# Minibinder mutants against a ParA family protein from Acinetobacter baumannii

Target sequence: MKKIVITNEKGGIGKTSVAVHLAHYCYERGMRVLFVDMDKQGNSGFSLSKVAVEIKDTHSLFADIQNFETLDKYFVLFKGNKSLKSLFDPTEQEFKLDKVEEYQRNFKSNIAKANEFFDICIFDTPPTDGPFQRLPLLVSEFALSPFFIG

Starting binder sequence: MDIFGPIPSGSKGVFPIVRLDPEFLDPDADPDDPKYLIILLEDNTVAIYEKDPDEDEWKEIEGLSIKVSSDATEEEILLAKVALFARFVFSN

The predicted pose of the binder on its target:
């Protein structure tokens, strides 16, 4: 499985559009696509929810052990939503400091389990520097930063 | 472009690519120091360039390019850059 992170540190435009277009490009060519929306706003997850075969919450990649063997693997979407806030933000009421290392291990383990079931994994990251940007970088082979359009 | 140093003449925009290489645990994966650039050239070719670490120069990767129309829209150019990126990823 190839692993790609789409990041937007420098220019604020086209990141979600790049991520969505890459997912469509690969899917239309018969690739098995894993798409992971790391943004609590969930913009790429919303755009892809019409075409995804399996839809899960990105929070579950941190909180749960995944079994990809039981999923339809043609297009699996992990959508971002507000449940991501409690994982690593110490100002959140549901935040648990003693779970932070477990969440990171679960994420890495779940992505490693995905390697045999998908051809490509695409991470769409939030614009803010933090765990949701950095964790995809630690497991991915390439980062694409659509910084310069123009 | 100022952030990446001297880029090839005739470039119209840049798609920076950082190689992270999880097998080698590269701690120096910096989004501000890309090793590859996807560029639209003045001849309407979408091409990919590799940074030479020894010469601080950009060299085109031969055999990886996509011609676009001279009247291509921003979206058509984006799709060509995305297509080239996918070809690059599955070649490496």
């Amino acid at each position: 499985m190839k692993k790609i992170v789409i990041t937007n540190e420098k220019g604020g435009i086209g990141k979600t559009s790049v991520a969505v277009h890459l997912a469509h490009y690969c899917y239309e060519r018969g690739m098995r696509v894993l798409f992971v929306d790391m943004d609590k706003q969930g913009n790429s997850g919303f755009s892809l929810s019409k075409v995804a075969v399996e839809i899960k919450d990105t929070h579950s990649l941190f909180a749960d052990i995944q079994n990809f063997e039981t999923l339809d693997k043609y297009f699996v979407l992990f959508k971002g939503n507000k449940s991501l806030k409690s994982l690593f933000d110490p100002t959140e009421q549901e935040f648990k400091l003693d779970k932070v290392e477990e969440y990171q291990r679960n994420f890495k383990s779940n992505i490693a389990k995905a390697n045999e079931f998908f051809d490509i994994c695409i991470f769409d990251t939030p614009p803010t520097d933090g765990p949701f940007q950095r964790l995809p970088l630690l497991v991915s082979e390439f980062a694409l930063s659509p910084f310069f359009i123009g | 472009m100022d952030i990446f140093g001297p880029i090839p003449s005739g470039s119209k925009g840049v798609f920076p690519i950082v190689r992270l290489d999880p097998e080698f645990l590269d701690p120096d994966a910096d989004p501000d120091d890309p090793k590859y650039l996807i560029i639209l050239l003045e001849d309407n070719t979408v091409a990919i360039y590799e940074k030479d670490p020894d010469e601080d120069e950009w060299k085109e990767i031969e055999g990886l390019s996509i011609k676009v129309s001279s009247d291509a829209t921003e979206e058509e150019i984006l799709l060509a850059k995305v297509a080239l990126f996918a070809r690059f990823v599955f070649s490496n």

All structures and changes in binding described here were predicted computationally, and none was measured in the lab.

## The strand edge and the helix face

With G13R, the binder's predicted association with the target seemed to hold. Glycine at the start of the binder's first strand had only grazed target F148, whereas arginine lay against it. The added contact brought no clear benefit, and G13 was kept.

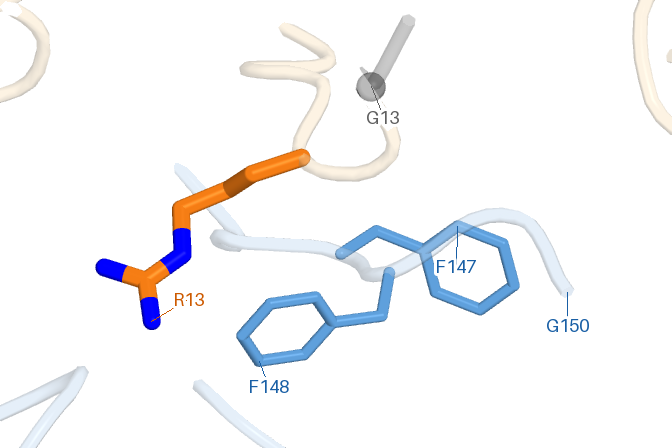
G13R near target F147 and F148, with the old residue in gray, the new one in orange and target residues in blue. The close-ups each come from a single predicted structure, whose polar contacts are dashed; a bond that most other predictions lack is treated as absent in the text.

Mutant A86K came out lower in predicted affinity and was dropped. Alanine in the binder's helix had rested on target Y25. Lysine also reached target M31, but binder I17, D32 and N92 lost their respective contacts with target F142, K10 and K2. A long, charged side chain probably fitted this hydrophobic patch poorly.

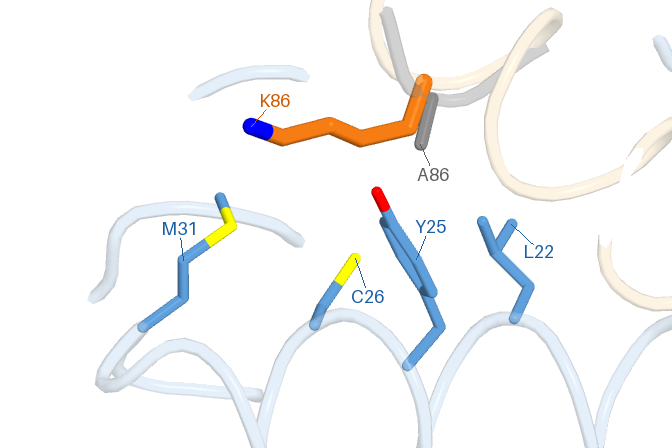
A86K beside target L22, Y25, C26 and M31.

Bearing G13S and L79R, the binder was predicted to bind with about the same strength. Serine settled against target F148, while arginine in the helix kept little of leucine's contact with target H21. The effects may have been small or may have cancelled, and neither mutation was kept.

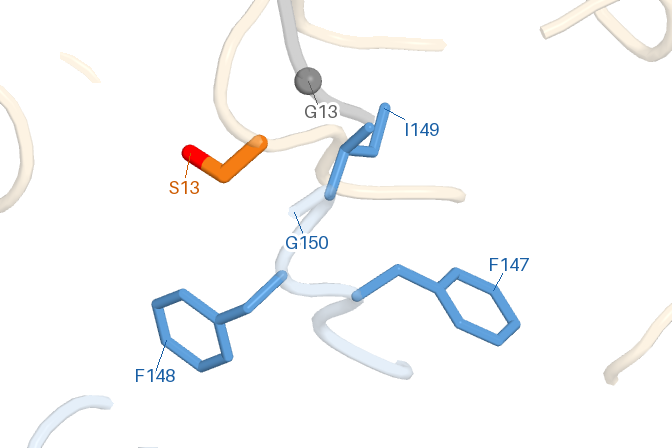
G13S beside target F147, F148 and I149.

The binder was changed by L20H, with no net effect on predicted binding. In the loop after the strand, leucine had contacted target L137, S140, E141 and F142. Histidine lay against target L137 and A143 and preserved the backbone hydrogen bond to target E141, which may explain the tolerance. L20 stayed.

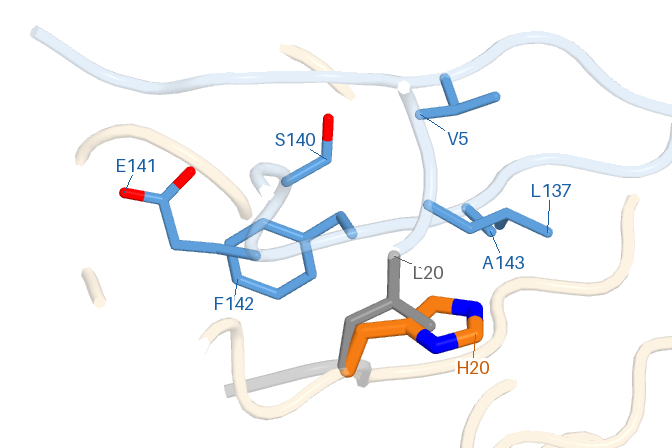
L20H among target L137, S140, E141, F142 and A143.

## The loops beyond the strand

With D21K, the modelled association seemed unchanged, so D21 remained. Neither residue made a lasting contact with the target, which probably left this loop position indifferent to the charge reversal.

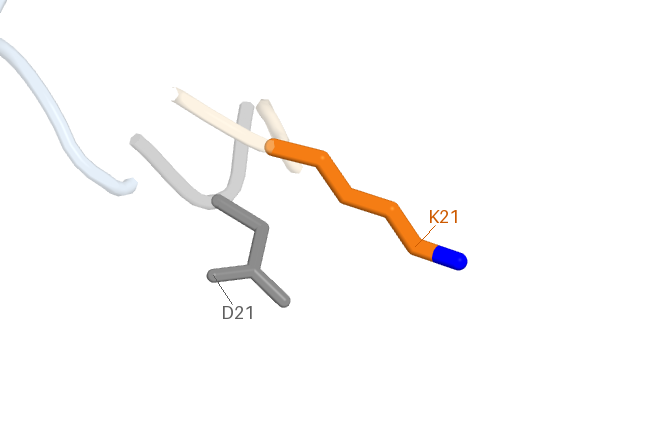
D21K, with no target residue near enough to be drawn.

The double mutant D32Y and E75T was flat in predicted affinity and was set aside. Tyrosine traded the loop's salt bridge to target K10 for packing against target E9, and threonine gave up a faint helix contact with target H21. The salt bridge appeared dispensable, at least in this combination.

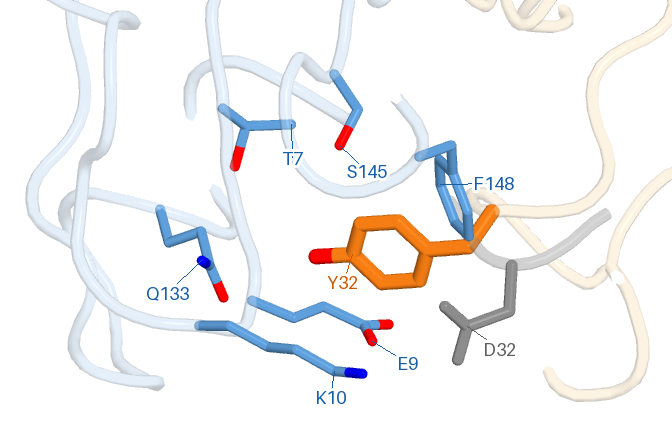
D32Y near target E9, K10, S145 and F148.

Carrying L20K, the binder was expected to bind about as strongly as before. Lysine shed all of leucine's packing but kept the backbone hydrogen bond to target E141. As with histidine, this suggested that the main chain mattered more here than the side chain. The starting design remained the best so far.

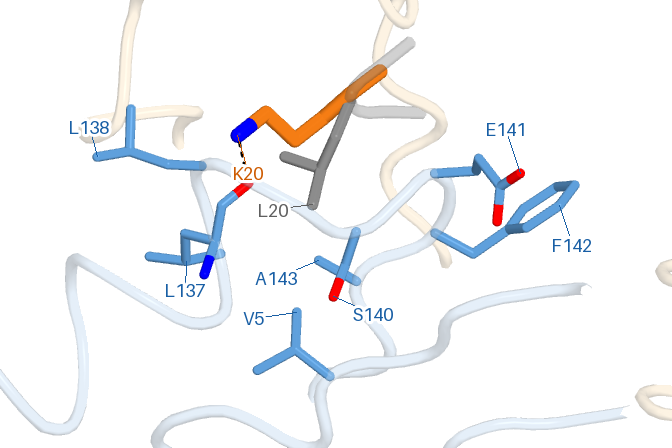
L20K among target L137, S140, E141 and F142.

## Side-chain packing along the strand and helix

The mutation F15W led to enhanced predicted binding and gave a new best design so far. Tryptophan in the binder's strand met the same target residues as phenylalanine: V18, L144 and P146. It may have fitted this hydrophobic surface better, though the contacts alone did not explain the gain. Binder P22 meanwhile left target V139 and S140, and binder D32 lost its salt bridge.

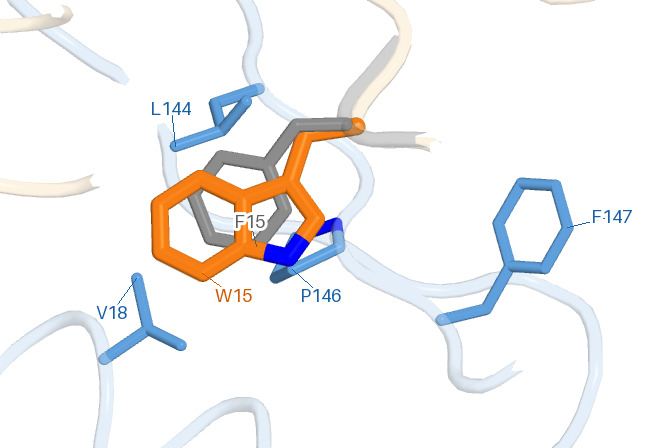
F15W beside target V18, L144, P146 and F147.

With D21A and F90L added to the F15W design, the predicted association seemed to deteriorate, and both were discarded. Phenylalanine near the end of the binder's helix had spanned target K2, M31 and I120, but leucine reached only M31. Alanine removed just glancing contacts with target S140 and E141. Since D21K had been tolerated, loss of the aromatic ring was the likelier cause, although F90L was not tested alone.

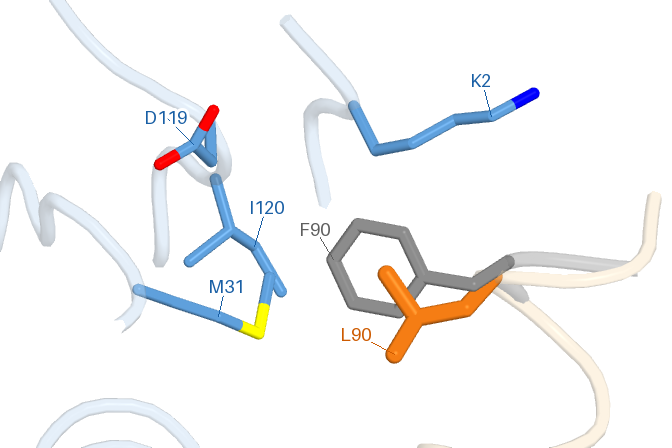
F90L near target K2, M31, D119 and I120.

Mutant D21H with L78V was level in predicted affinity with the best design so far and was not kept. Histidine only brushed target L138 and S140. In the helix, the shorter valine replaced leucine's packing against target H21 with light touches on V18 and H21. Binder P22 regained target V139 and S140, possibly offsetting that loss.

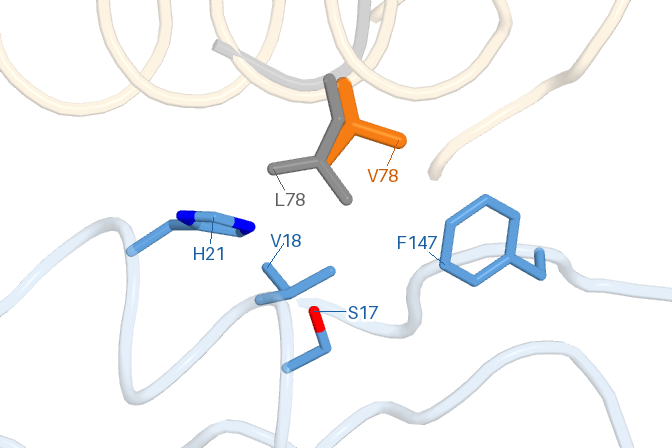
L78V near target S17, V18 and H21.

Bearing V82H, the binder was predicted to bind far less strongly, and V82 was retained. Valine in the binder's helix had nestled against H21, L22 and Y25 of the target's helix. Histidine kept these neighbours and added target V18, while binder L79 shifted from target H21 to Y25. The larger, polar ring probably crowded a site suited to a compact hydrophobic group.

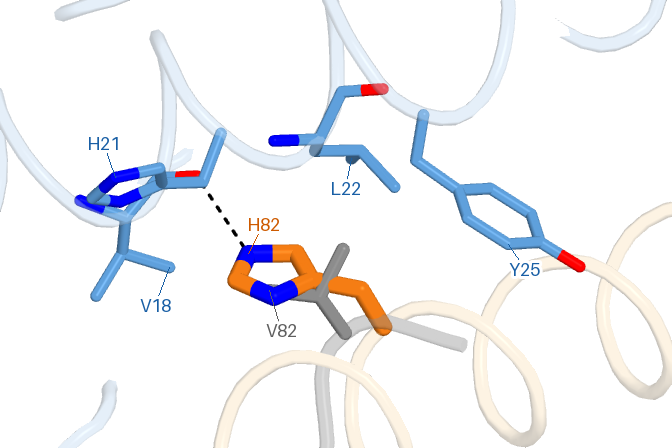
V82H against target V18, H21, L22 and Y25.

The binder was changed by R19N and D32E, and no net change in modelled binding followed. Asparagine in the strand lay against target F142, as arginine had. Binder D32 had sat near the like-charged target E9, whereas glutamate made no persistent contact. Any relief of repulsion seemed unimportant, and neither mutation went forward.

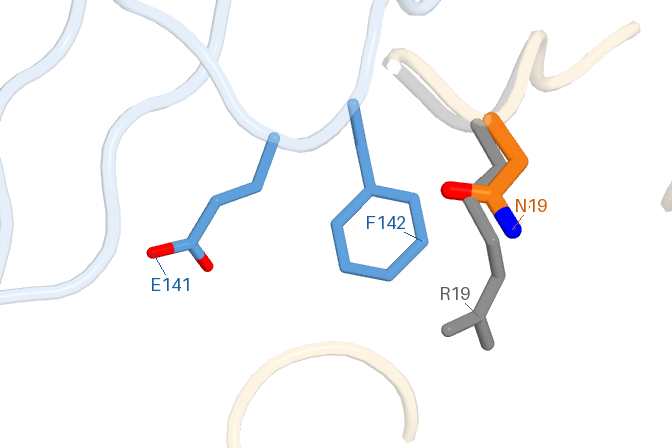
R19N beside target E141 and F142.

## The strand pairing and its surroundings

With P16I, the predicted association seemed to improve, and the mutation joined F15W in the best design so far. Isoleucine kept proline's backbone hydrogen bond to target S145 and its contact with target F147, though not its packing against S145. Binder V89 gained contact with target F142. Isoleucine favours a strand conformation and has the backbone NH that proline lacks, so it may have steadied the pairing.

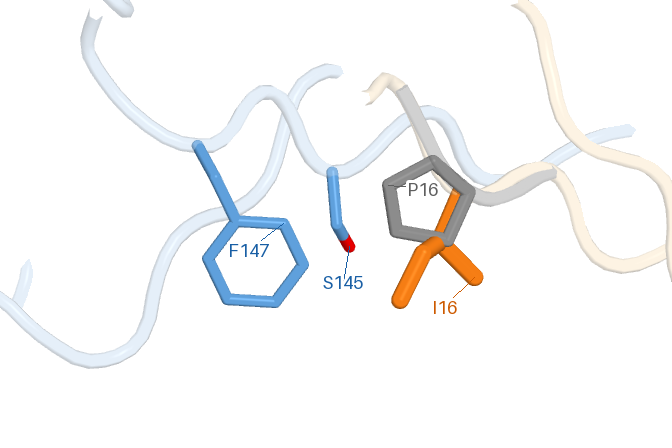
P16I beside target S145 and F147.

The double mutant V14I and I17L was down in predicted affinity and was rejected. At binder position 14, a backbone hydrogen bond to target F147 gave way to slight contacts with target S145, P146 and F147. At position 17, leucine kept target F142 but lost L144. Either change could have loosened the strand, conservative as both were.

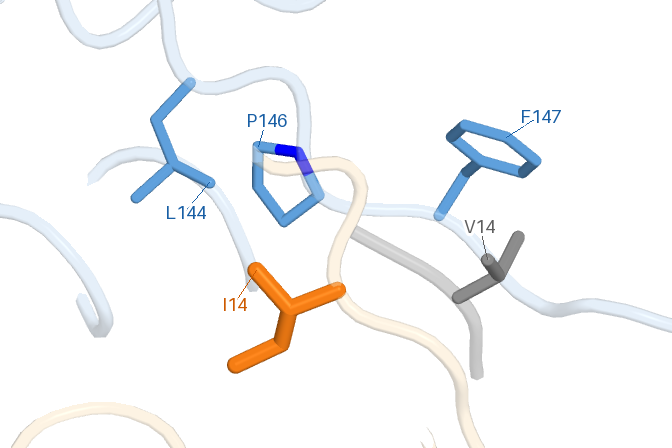
V14I near target L144, P146 and F147.

Carrying L78Y and N92R, the binder was expected to bind less strongly, so neither was adopted. Leucine had leaned on target V18 and H21, while the bulkier tyrosine found no stable contact. The terminal arginine exchanged a backbone hydrogen bond to target K2 for contact with target F142, which binder V89 lost. The cost could not be assigned to either mutation alone.

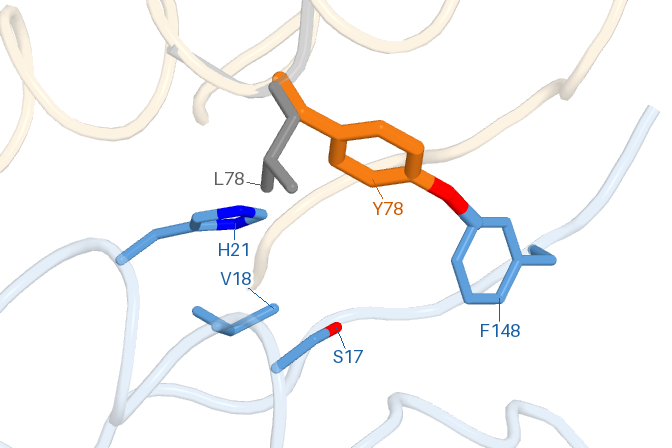
L78Y near target S17, V18, H21 and F148.

The mutation D26T had no net effect on computed binding and was not carried forward. Both loop residues merely skimmed target L138. Binder N92 lost its hydrogen bond to target K2, which suggested that this bond contributed little.

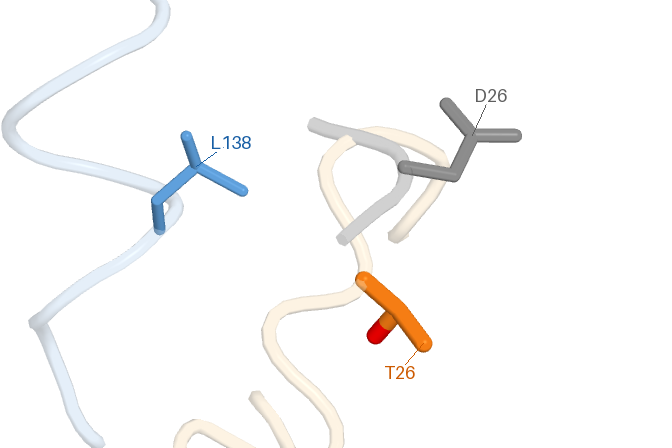
D26T near target L138.

With G13Q and W15L, the predicted association seemed to improve, and both were kept. Glutamine formed a hydrogen bond to the backbone of target F147, which glycine had hardly reached. Leucine held target L144 and P146 but gave up V18. Elsewhere, binder K12 gained target I149 and binder L78 gained target S17, while binder V82 lost target Y25. The new bond, a closer fit around the smaller leucine, or both may have helped; the mutations were not tested separately.

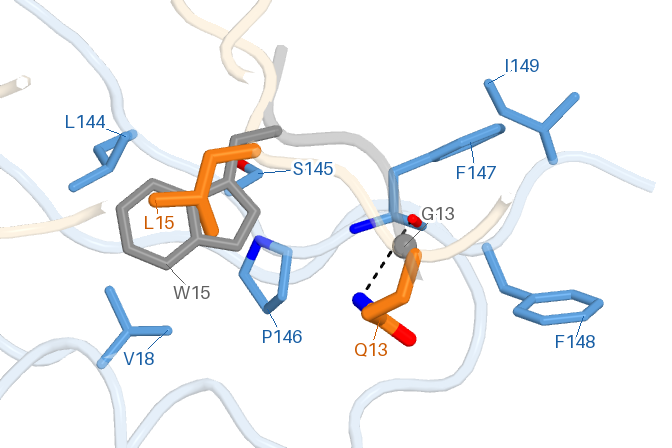
W15L and G13Q near target V18, L144, P146, F147 and I149.

## The whole interface

The best design overall carried G13Q, F15L and P16I. Its predicted binding was far better than that of the starting design, and its interface was modelled with confidence.

Final binder sequence: MDIFGPIPSGSKQVLIIVRLDPEFLDPDADPDDPKYLIILLEDNTVAIYEKDPDEDEWKEIEGLSIKVSSDATEEEILLAKVALFARFVFSN

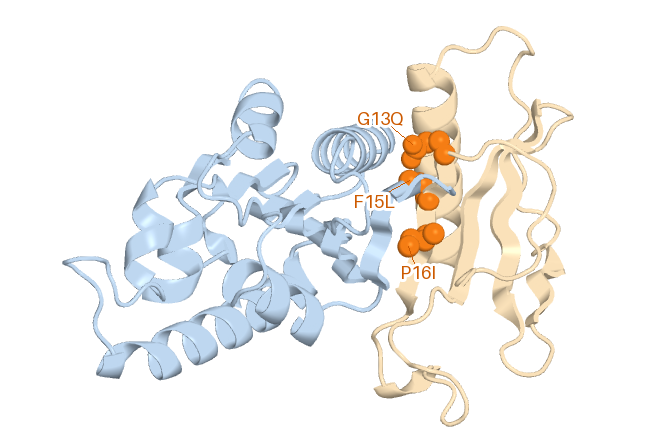
The final complex, with the target in pale blue, the binder in pale orange and side chains that differ from the start as orange spheres.

The predictions favoured a binder strand paired along the target's strand, with backbone hydrogen bonds from binder K12, V14, I16, V18 and L20 to target I149, F147, S145, A143 and E141, respectively. They preferred isoleucine to proline at binder position 16, and glutamine at 13 together with hydrophobic leucine at 15, over target L144 and P146. Binder V14 and I17 were better left as they were than changed together.

On the binder's helix, they favoured compact hydrophobic residues at 82 and 86, facing the target's helix around L22 and Y25. Larger polar or charged residues were the ones to avoid there, above all histidine at 82. Less certainly, the double mutants pointed to an aromatic ring at 90, against target K2, M31 and I120, and to an aliphatic residue rather than tyrosine at 78. The changes tried at binder positions 19, 20, 21, 26 and 32 offered no predicted gain.